# Fitting a minibinder to an ABM domain

The surface this binder covers runs along a helical stretch of an ABM domain-containing protein, across a long loop and onto neighbouring strands. It mixes exposed hydrophobic side chains with polar groups. Every structure and outcome here is a computed prediction, and none comes from an experiment.

Target sequence: MVVVVSNRIPVAKGSEEEFERRWKNRKWTIASHPGFIRTEVLKPVKADHHIVVTHWQTMKNFEDWTNSDAFMQSHANSPPREAYSGPSKLEIHEIIAER

The starting binder, a helical protein of 90 residues: SKYREILRSLLEHLKQAQSLVKLLAILENYDIDDGDVPDEVIEPAKNMTRSEFFDFLKRVIEKALENDTDEEELREVLRVFYFLIRSQFQ

Predicted starting complex, target first:
Amino acid sequence: MVVVVSNRIPVAKGSEEEFERRWKNRKWTIASHPGFIRTEVLKPVKADHHIVVTHWQTMKNFEDWTNSDAFMQSHANSPPREAYSGPSKLEIHEIIAER
Amino acid sequence: SKYREILRSLLEHLKQAQSLVKLLAILENYDIDDGDVPDEVIEPAKNMTRSEFFDFLKRVIEKALENDTDEEELREVLRVFYFLIRSQFQ
């Protein structure tokens, strides 16, 4: 089943442009991983979090990605902690309908 | 104690080389405080491979369980683990 992984990231006031710039310039090593479908990075319009969304053909594909050294390396250059106003939250959903 | 049993369960999953996602799911079954942690706890983990990270986590739990560690300290170990694992997804 296709899964949608949503990481809700509370970006600190004043850090929004740098956060968005970092994601726009990101090296997409994830795109070559088996079962990867796509990523969207969402900016809040009426919300208090940015969201990094990834789509995978299966839950196992996502788990395998998170267990890879490429995943660990993609997070090695994380922004300083002051860029966040709190902890992120990871949610995983299955798609039951789409058009 | 409650915290000792949680840490033993985490250690068993780490020994079985379970996924980060599964470890996170286990931690989220408990009401763990997700407050801030010091940078000196976080910085060493940033340069670890997956295997080094799992070995590090195992060593910390093993030391906590071997010693006569009080409940508050075990709670803090668990809180740090939750933060470290969760931060892998940012």

Each step makes one or more replacements in the template, the best binder so far, and is compared with it. A variant is carried forward only if it improves on the template.

## The helical face and the ends of the site

What happens when L20E and Q88E bring two acids into the binder? The variant scores far below the template. L20, in the second helix, rests on target T66 and F71, while Q88, in the last helix, lies against target M72. With the glutamates, no reliable pose emerges. Burying charge against this largely nonpolar patch is probably costly, though either replacement could be responsible.

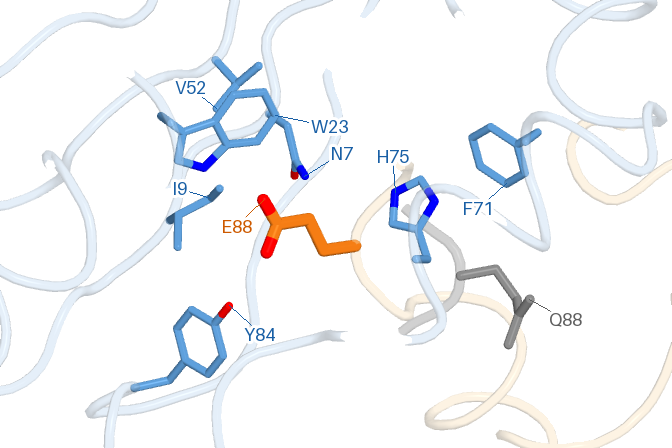
Q88E, overlaid on the template's pose near target W23, F71 and H75, with the old side chain gray, the new one orange and target residues blue. Here and below, any dashes link polar atoms that lie close in one sampled model; the text goes by what most predictions agree on, which may be fewer bonds.

How does the binder respond to L24I with D39Y? It scores about level with the template. In the second helix, I24 gives up leucine's packing on target L90, and in the third, Y39 cannot keep the salt bridge to target R81. Those contacts may be dispensable, or offset by a new hydrogen bond from the backbone of binder R86 to target S88.

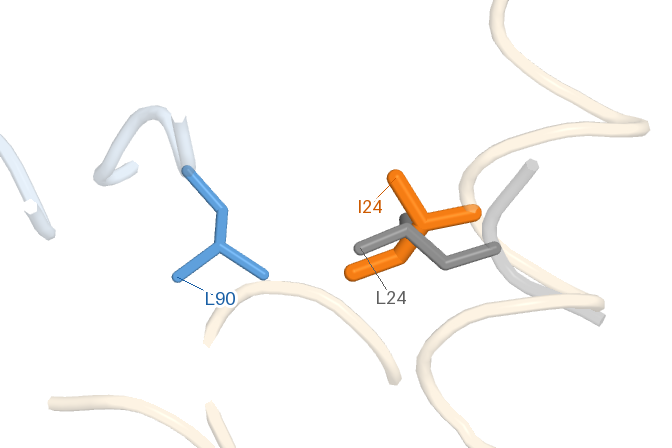
L24I beside target L90.

What about R50H in the fourth helix and Q90N at the chain's end? This pair scores above the template and is carried forward. H50 loses arginine's hydrogen bond to target N67 but still packs there. Where Q90 simply leaned on target S88, N90 hydrogen bonds to target N7 and S88, and its backbone bonds to target R22 and H75. The shorter amide seems well placed among these polar partners, although its effect cannot be separated from that of H50.

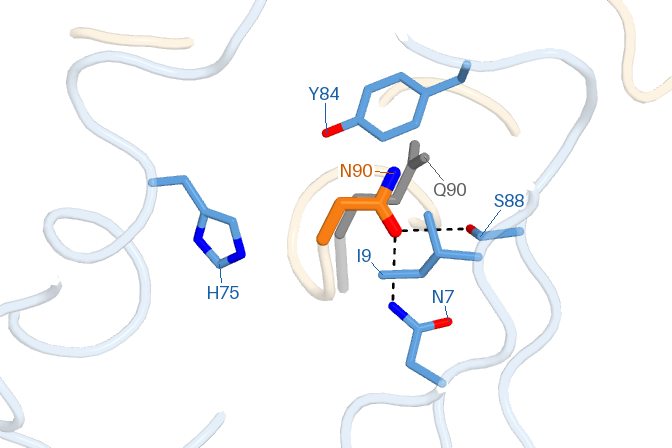
Q90N among target N7, I9, H75, Y84 and S88.

## The binder's second helix and its neighbours

What does an aromatic ring do in L24F? The design falls below the template. Phenylalanine packs on target L90 just as leucine does, while binder D39 loses its salt bridge to target R81. The ring brings no new partner, and its bulk may shift the binder slightly.

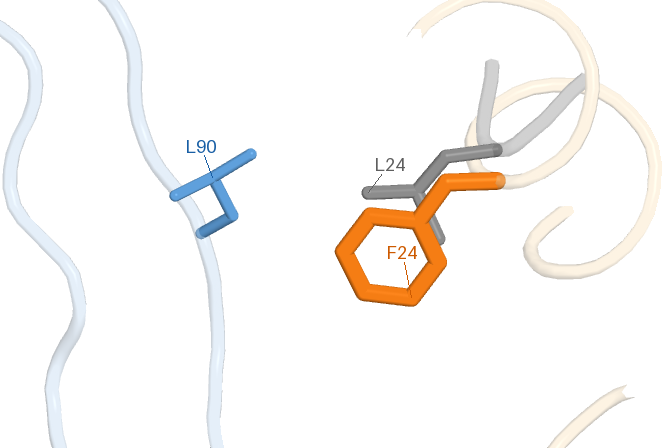
L24F against target L90.

How do L20G and the loop replacement V37L fare? Together they score below the template. Glycine has no side chain to cover target F71 and only grazes target N67, and it also tends to destabilize helices. L37 loses valine's faint touch on target R81. The missing side chain at position 20 is a plausible cause, but it is not tested alone.

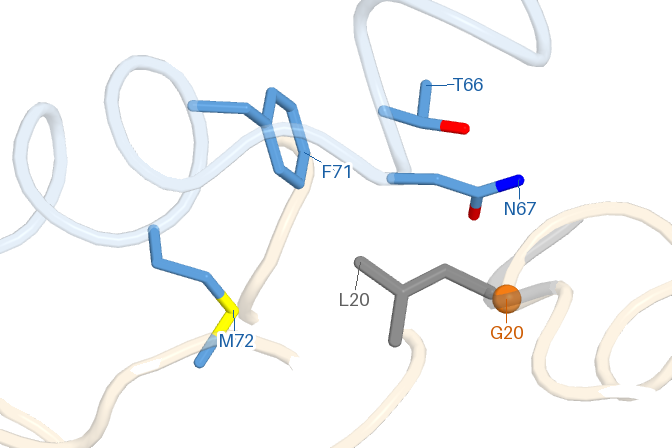
L20G facing target T66, N67, F71 and M72.

And if L20F is paired with F53N? The result lands far below the template. F20 keeps the backbone hydrogen bond to target N67 but packs on target M72 instead of F71. N53, in the fourth helix, still meets M72, though a small amide probably covers methionine less well than a ring does. The contacts alone do not explain so large a drop.

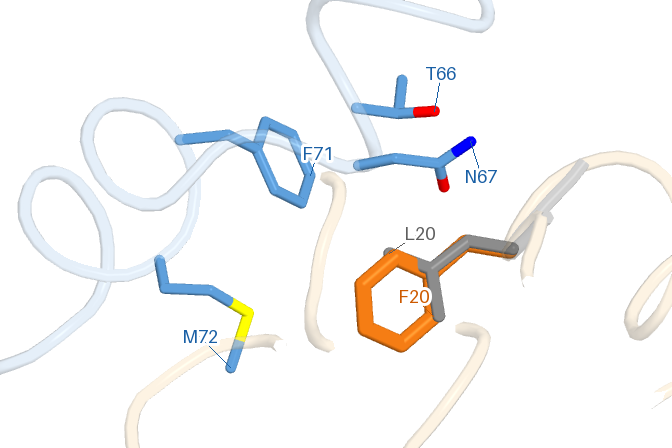
L20F near target T66, N67, F71 and M72.

What comes of V21M, E28N and N90F together? They score below the template. In the second helix, M21 keeps target F62 but trades T66 for L90, while position 28 has no lasting contact either way. F90 packs on target I9, Y84 and S88 at the expense of asparagine's side-chain hydrogen bonds. That exchange may be unfavorable, but any of the three could contribute.

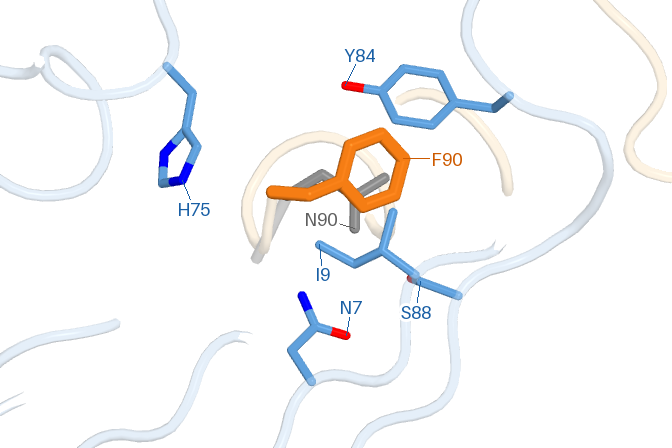
N90F among target N7, I9, H75, Y84 and S88.

## The pocket around target F62 and F71

Where do T49K and F89L leave the design? They put it far below the template, with no dependable pose. Binder F89, in the last helix, nestles among target F62, T66, F71 and L90, whereas T49, in a loop, only brushes target D69 and M72. A leucine probably underfills the pocket, and the lysine may add trouble of its own.

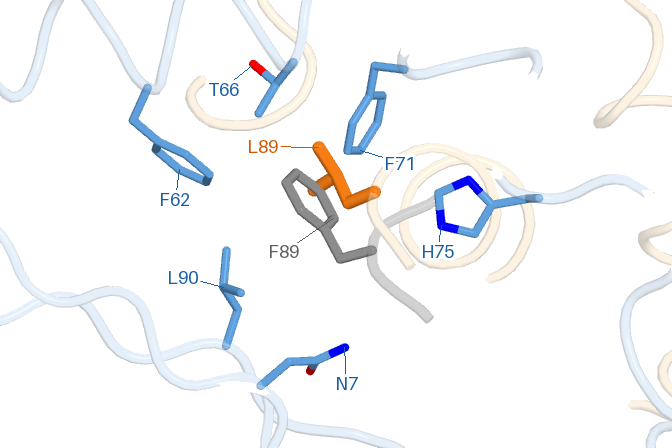
F89L, overlaid on the template's pose, with target F62, T66, F71 and L90.

What follows from V21S and D34L? This variant also scores far below the template, and its placement is uncertain. V21 ordinarily packs on target F62 and T66, and loop residue D34 on target P87. Serine offers little nonpolar surface to the phenylalanine, which may matter, though the loop replacement clouds the attribution.

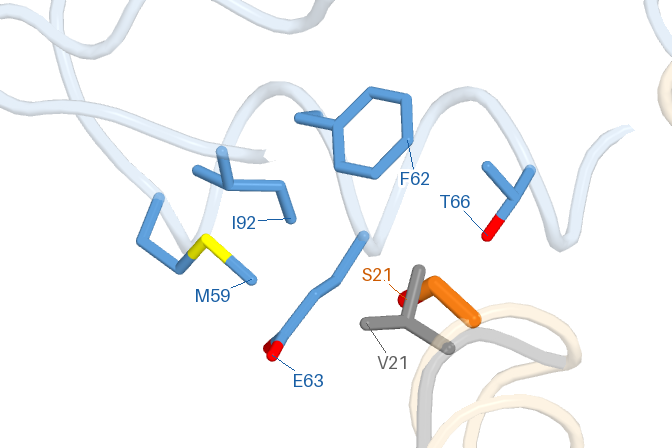
V21S near target M59, F62, E63 and T66.

What difference does a single hydroxyl make in F89Y? It takes the score below the template's. Tyrosine keeps the same pocket partners and the backbone hydrogen bond to target N7, while binder D39 loses its bridge to target R81. The hydroxyl gains no evident partner, so the cost may lie in burying it.

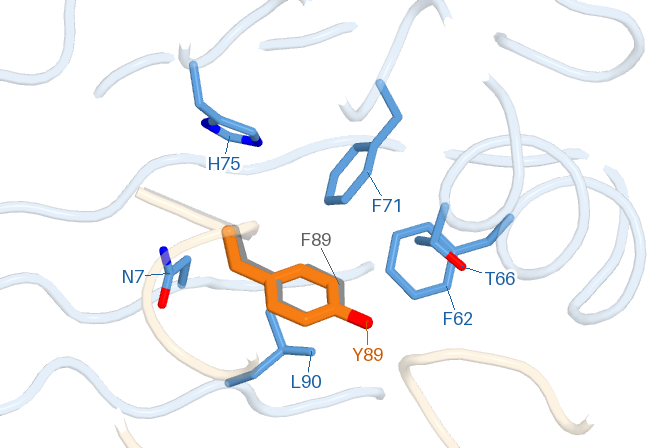
F89Y amid target N7, F62, T66, F71 and L90.

## The rims of the site and the binder's last helix

How does the combination of L20S, D36Y and T49I compare? It comes in below the template. S20 leaves target F71 and only skims T66 and N67. In the binder's loops, Y36 forfeits a salt bridge to target R81, while I49 gains packing on target D69. The losses appear to outweigh that gain.

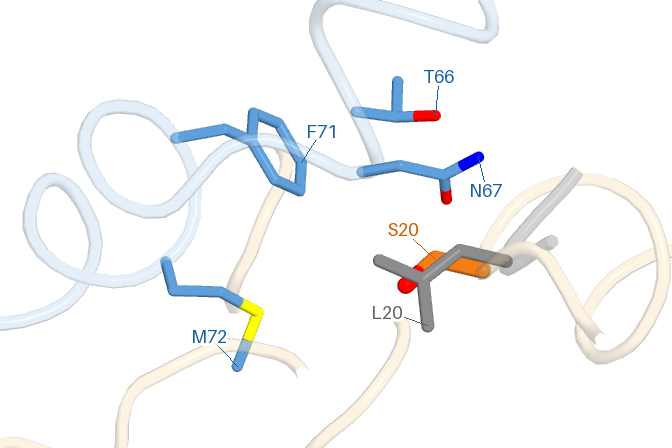
L20S beside target T66, N67, F71 and M72.

What if L20F and F89L move a ring from one position to the other? The swap scores below the template. F20 spreads over target T66, F71 and M72, but L89 keeps only F71 and L90, losing F62, T66 and the backbone bond to target N7. A ring at position 20 apparently cannot stand in for one in the pocket.

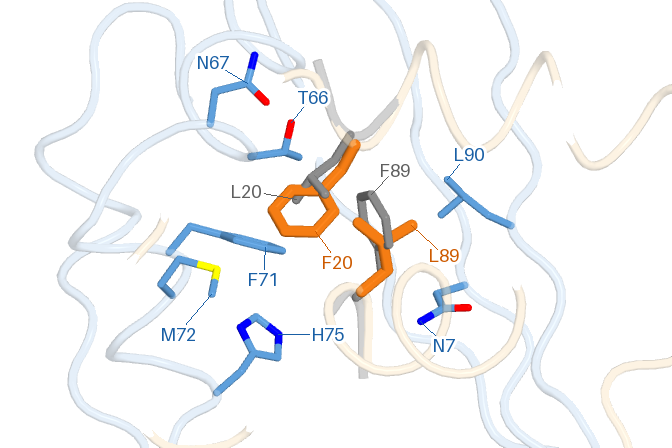
F89L and L20F with target N7, T66, F71, M72 and L90.

What is the effect of Q88M alone? It scores above the template and takes its place. Glutamine already lies on target F71 and M72, and methionine keeps both while also packing on target H75. A flexible nonpolar chain of similar length likely suits these neighbours better than an amide, which is costly to strip of water.

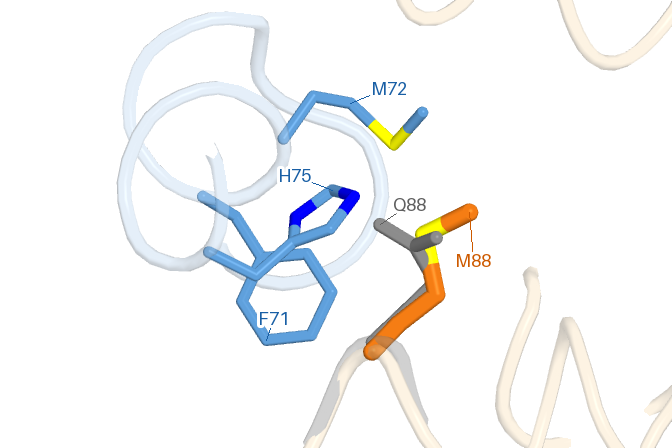
Q88M against target F71, M72 and H75.

How do L20T, K46S and R86N perform together? The trio scores above the template, and all three are kept. T20 gives up target F71 but packs on T66 and hydrogen bonds to the T66 backbone and to N67. In the third helix, S46 settles on target A76, where lysine merely grazed S78. N86 retains target P87 and adds packing and a hydrogen bond to target S88. Each short polar side chain finds a partner, so the credit may be shared.

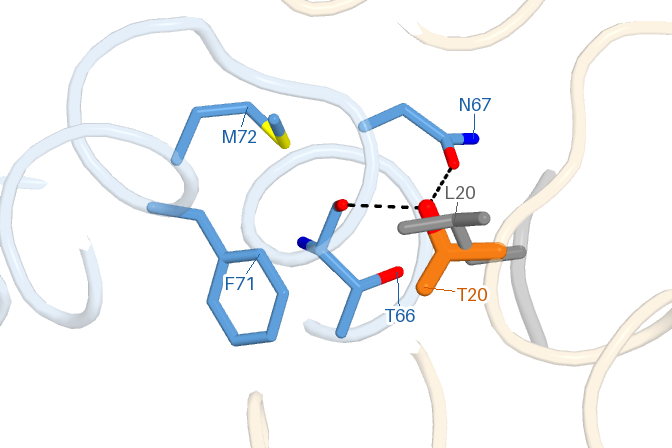
L20T with target T66, N67, F71 and M72.

## Along the target's strand and loop

How does L24F behave in this updated template? It scores below it. Once more the ring packs on target L90 and adds nothing, and this time no contact is lost elsewhere. The contacts leave the drop unexplained, though an awkward fit is possible.

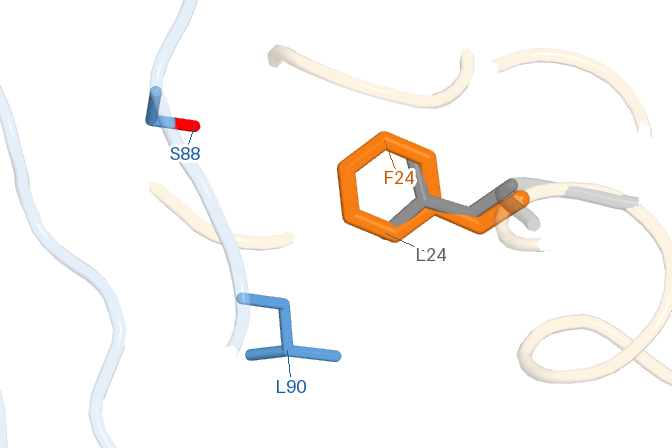
L24F next to target S88 and L90.

What happens when T20L accompanies L24F? The design drops far below the template. F24 remains on target L90, and L20 regains target F71 but loses threonine's side-chain hydrogen bonds to T66 and N67. Since L24F alone costs less, the comparison suggests that threonine is the better residue at position 20 in this setting.

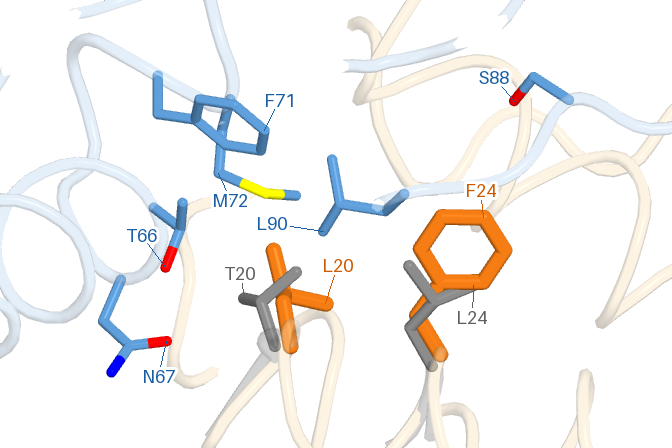
T20L and L24F with target T66, N67, F71 and L90.

What about L24F with E28N and D34L? The score is below the template's. F24 still meets target L90, while N28 loses glutamate's light touch on that strand. D34 forms a salt bridge with target R81 in this template, and leucine makes no lasting contact in its place. Because L24F is unfavorable alone, the cost of the other two is unclear.

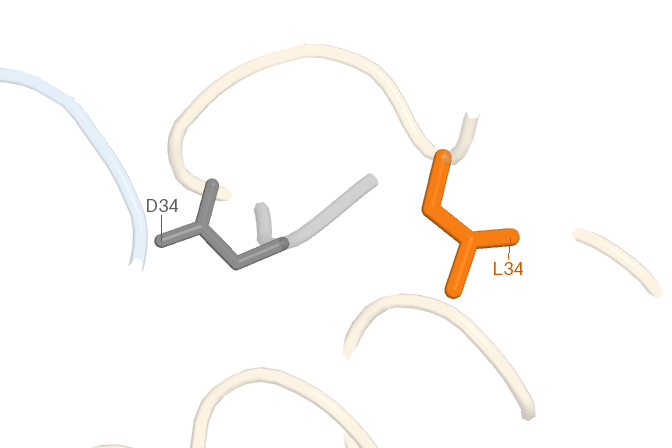
D34L, with the earlier binder overlaid on the new pose and no target residue near enough to draw.

How does E28N fare alongside S87I? The pair scores below the template. N28 again loses touch with the target's strand, and I87, in the last helix, only skirts target H75 and S78, as serine did. The added hydrophobic bulk finds little to cover, but these faint contacts offer no firm explanation.

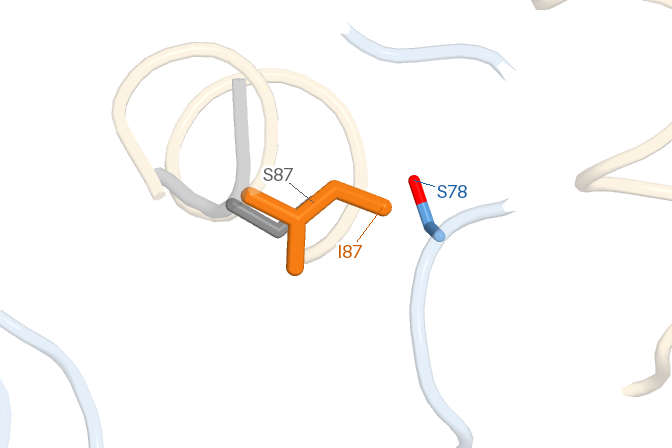
S87I near target S78.

## The whole interface

The best design carries L20T, K46S, R50H, R86N, Q88M and Q90N. It scores far above the starting binder, and its interface is predicted with confidence.

Its sequence: SKYREILRSLLEHLKQAQSTVKLLAILENYDIDDGDVPDEVIEPASNMTHSEFFDFLKRVIEKALENDTDEEELREVLRVFYFLINSMFN

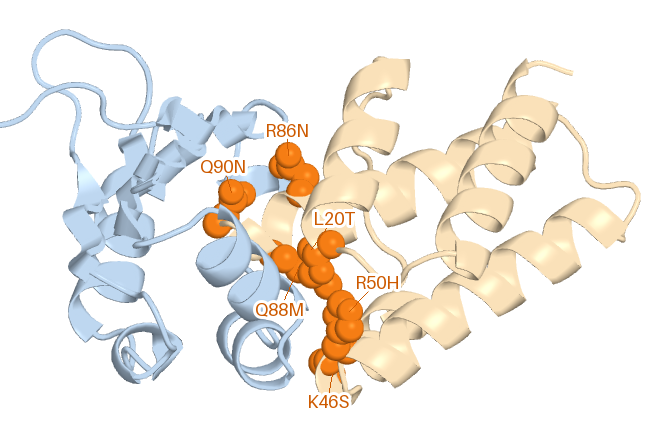
The final complex, with the target pale blue, the binder pale orange and side chains that differ from the start as orange spheres.

The predictions favor a hydrophobic centre bordered by short polar side chains. At the centre, binder position 89 is best served by phenylalanine, packed among target F62, T66, F71 and L90. Methionine at binder position 88 covers target F71, M72 and H75. Binder V21, L24 and F53 complete the patch, against target F62, L90 and M72 respectively.

At the border, the favored designs have binder T20 hydrogen bonding to target T66 and N67, binder N86 to the backbone of target S88, and binder N90 to target N7 and S88. Binder S46 and H50 add packing, though neither is tested alone. An acidic binder residue pairs with target R81 in the favored models, but which one does so varies.

The clearest things to avoid are phenylalanine at binder position 24 and tyrosine at 89, each unfavorable by itself. Evidence from combined replacements also argues against acids at 20 and 88, glycine or serine at 20, small polar residues at 21 and 53, and leucine at 89. Better predicted binding here goes with nonpolar side chains that fit the centre closely and polar ones that reach a partner at its edge.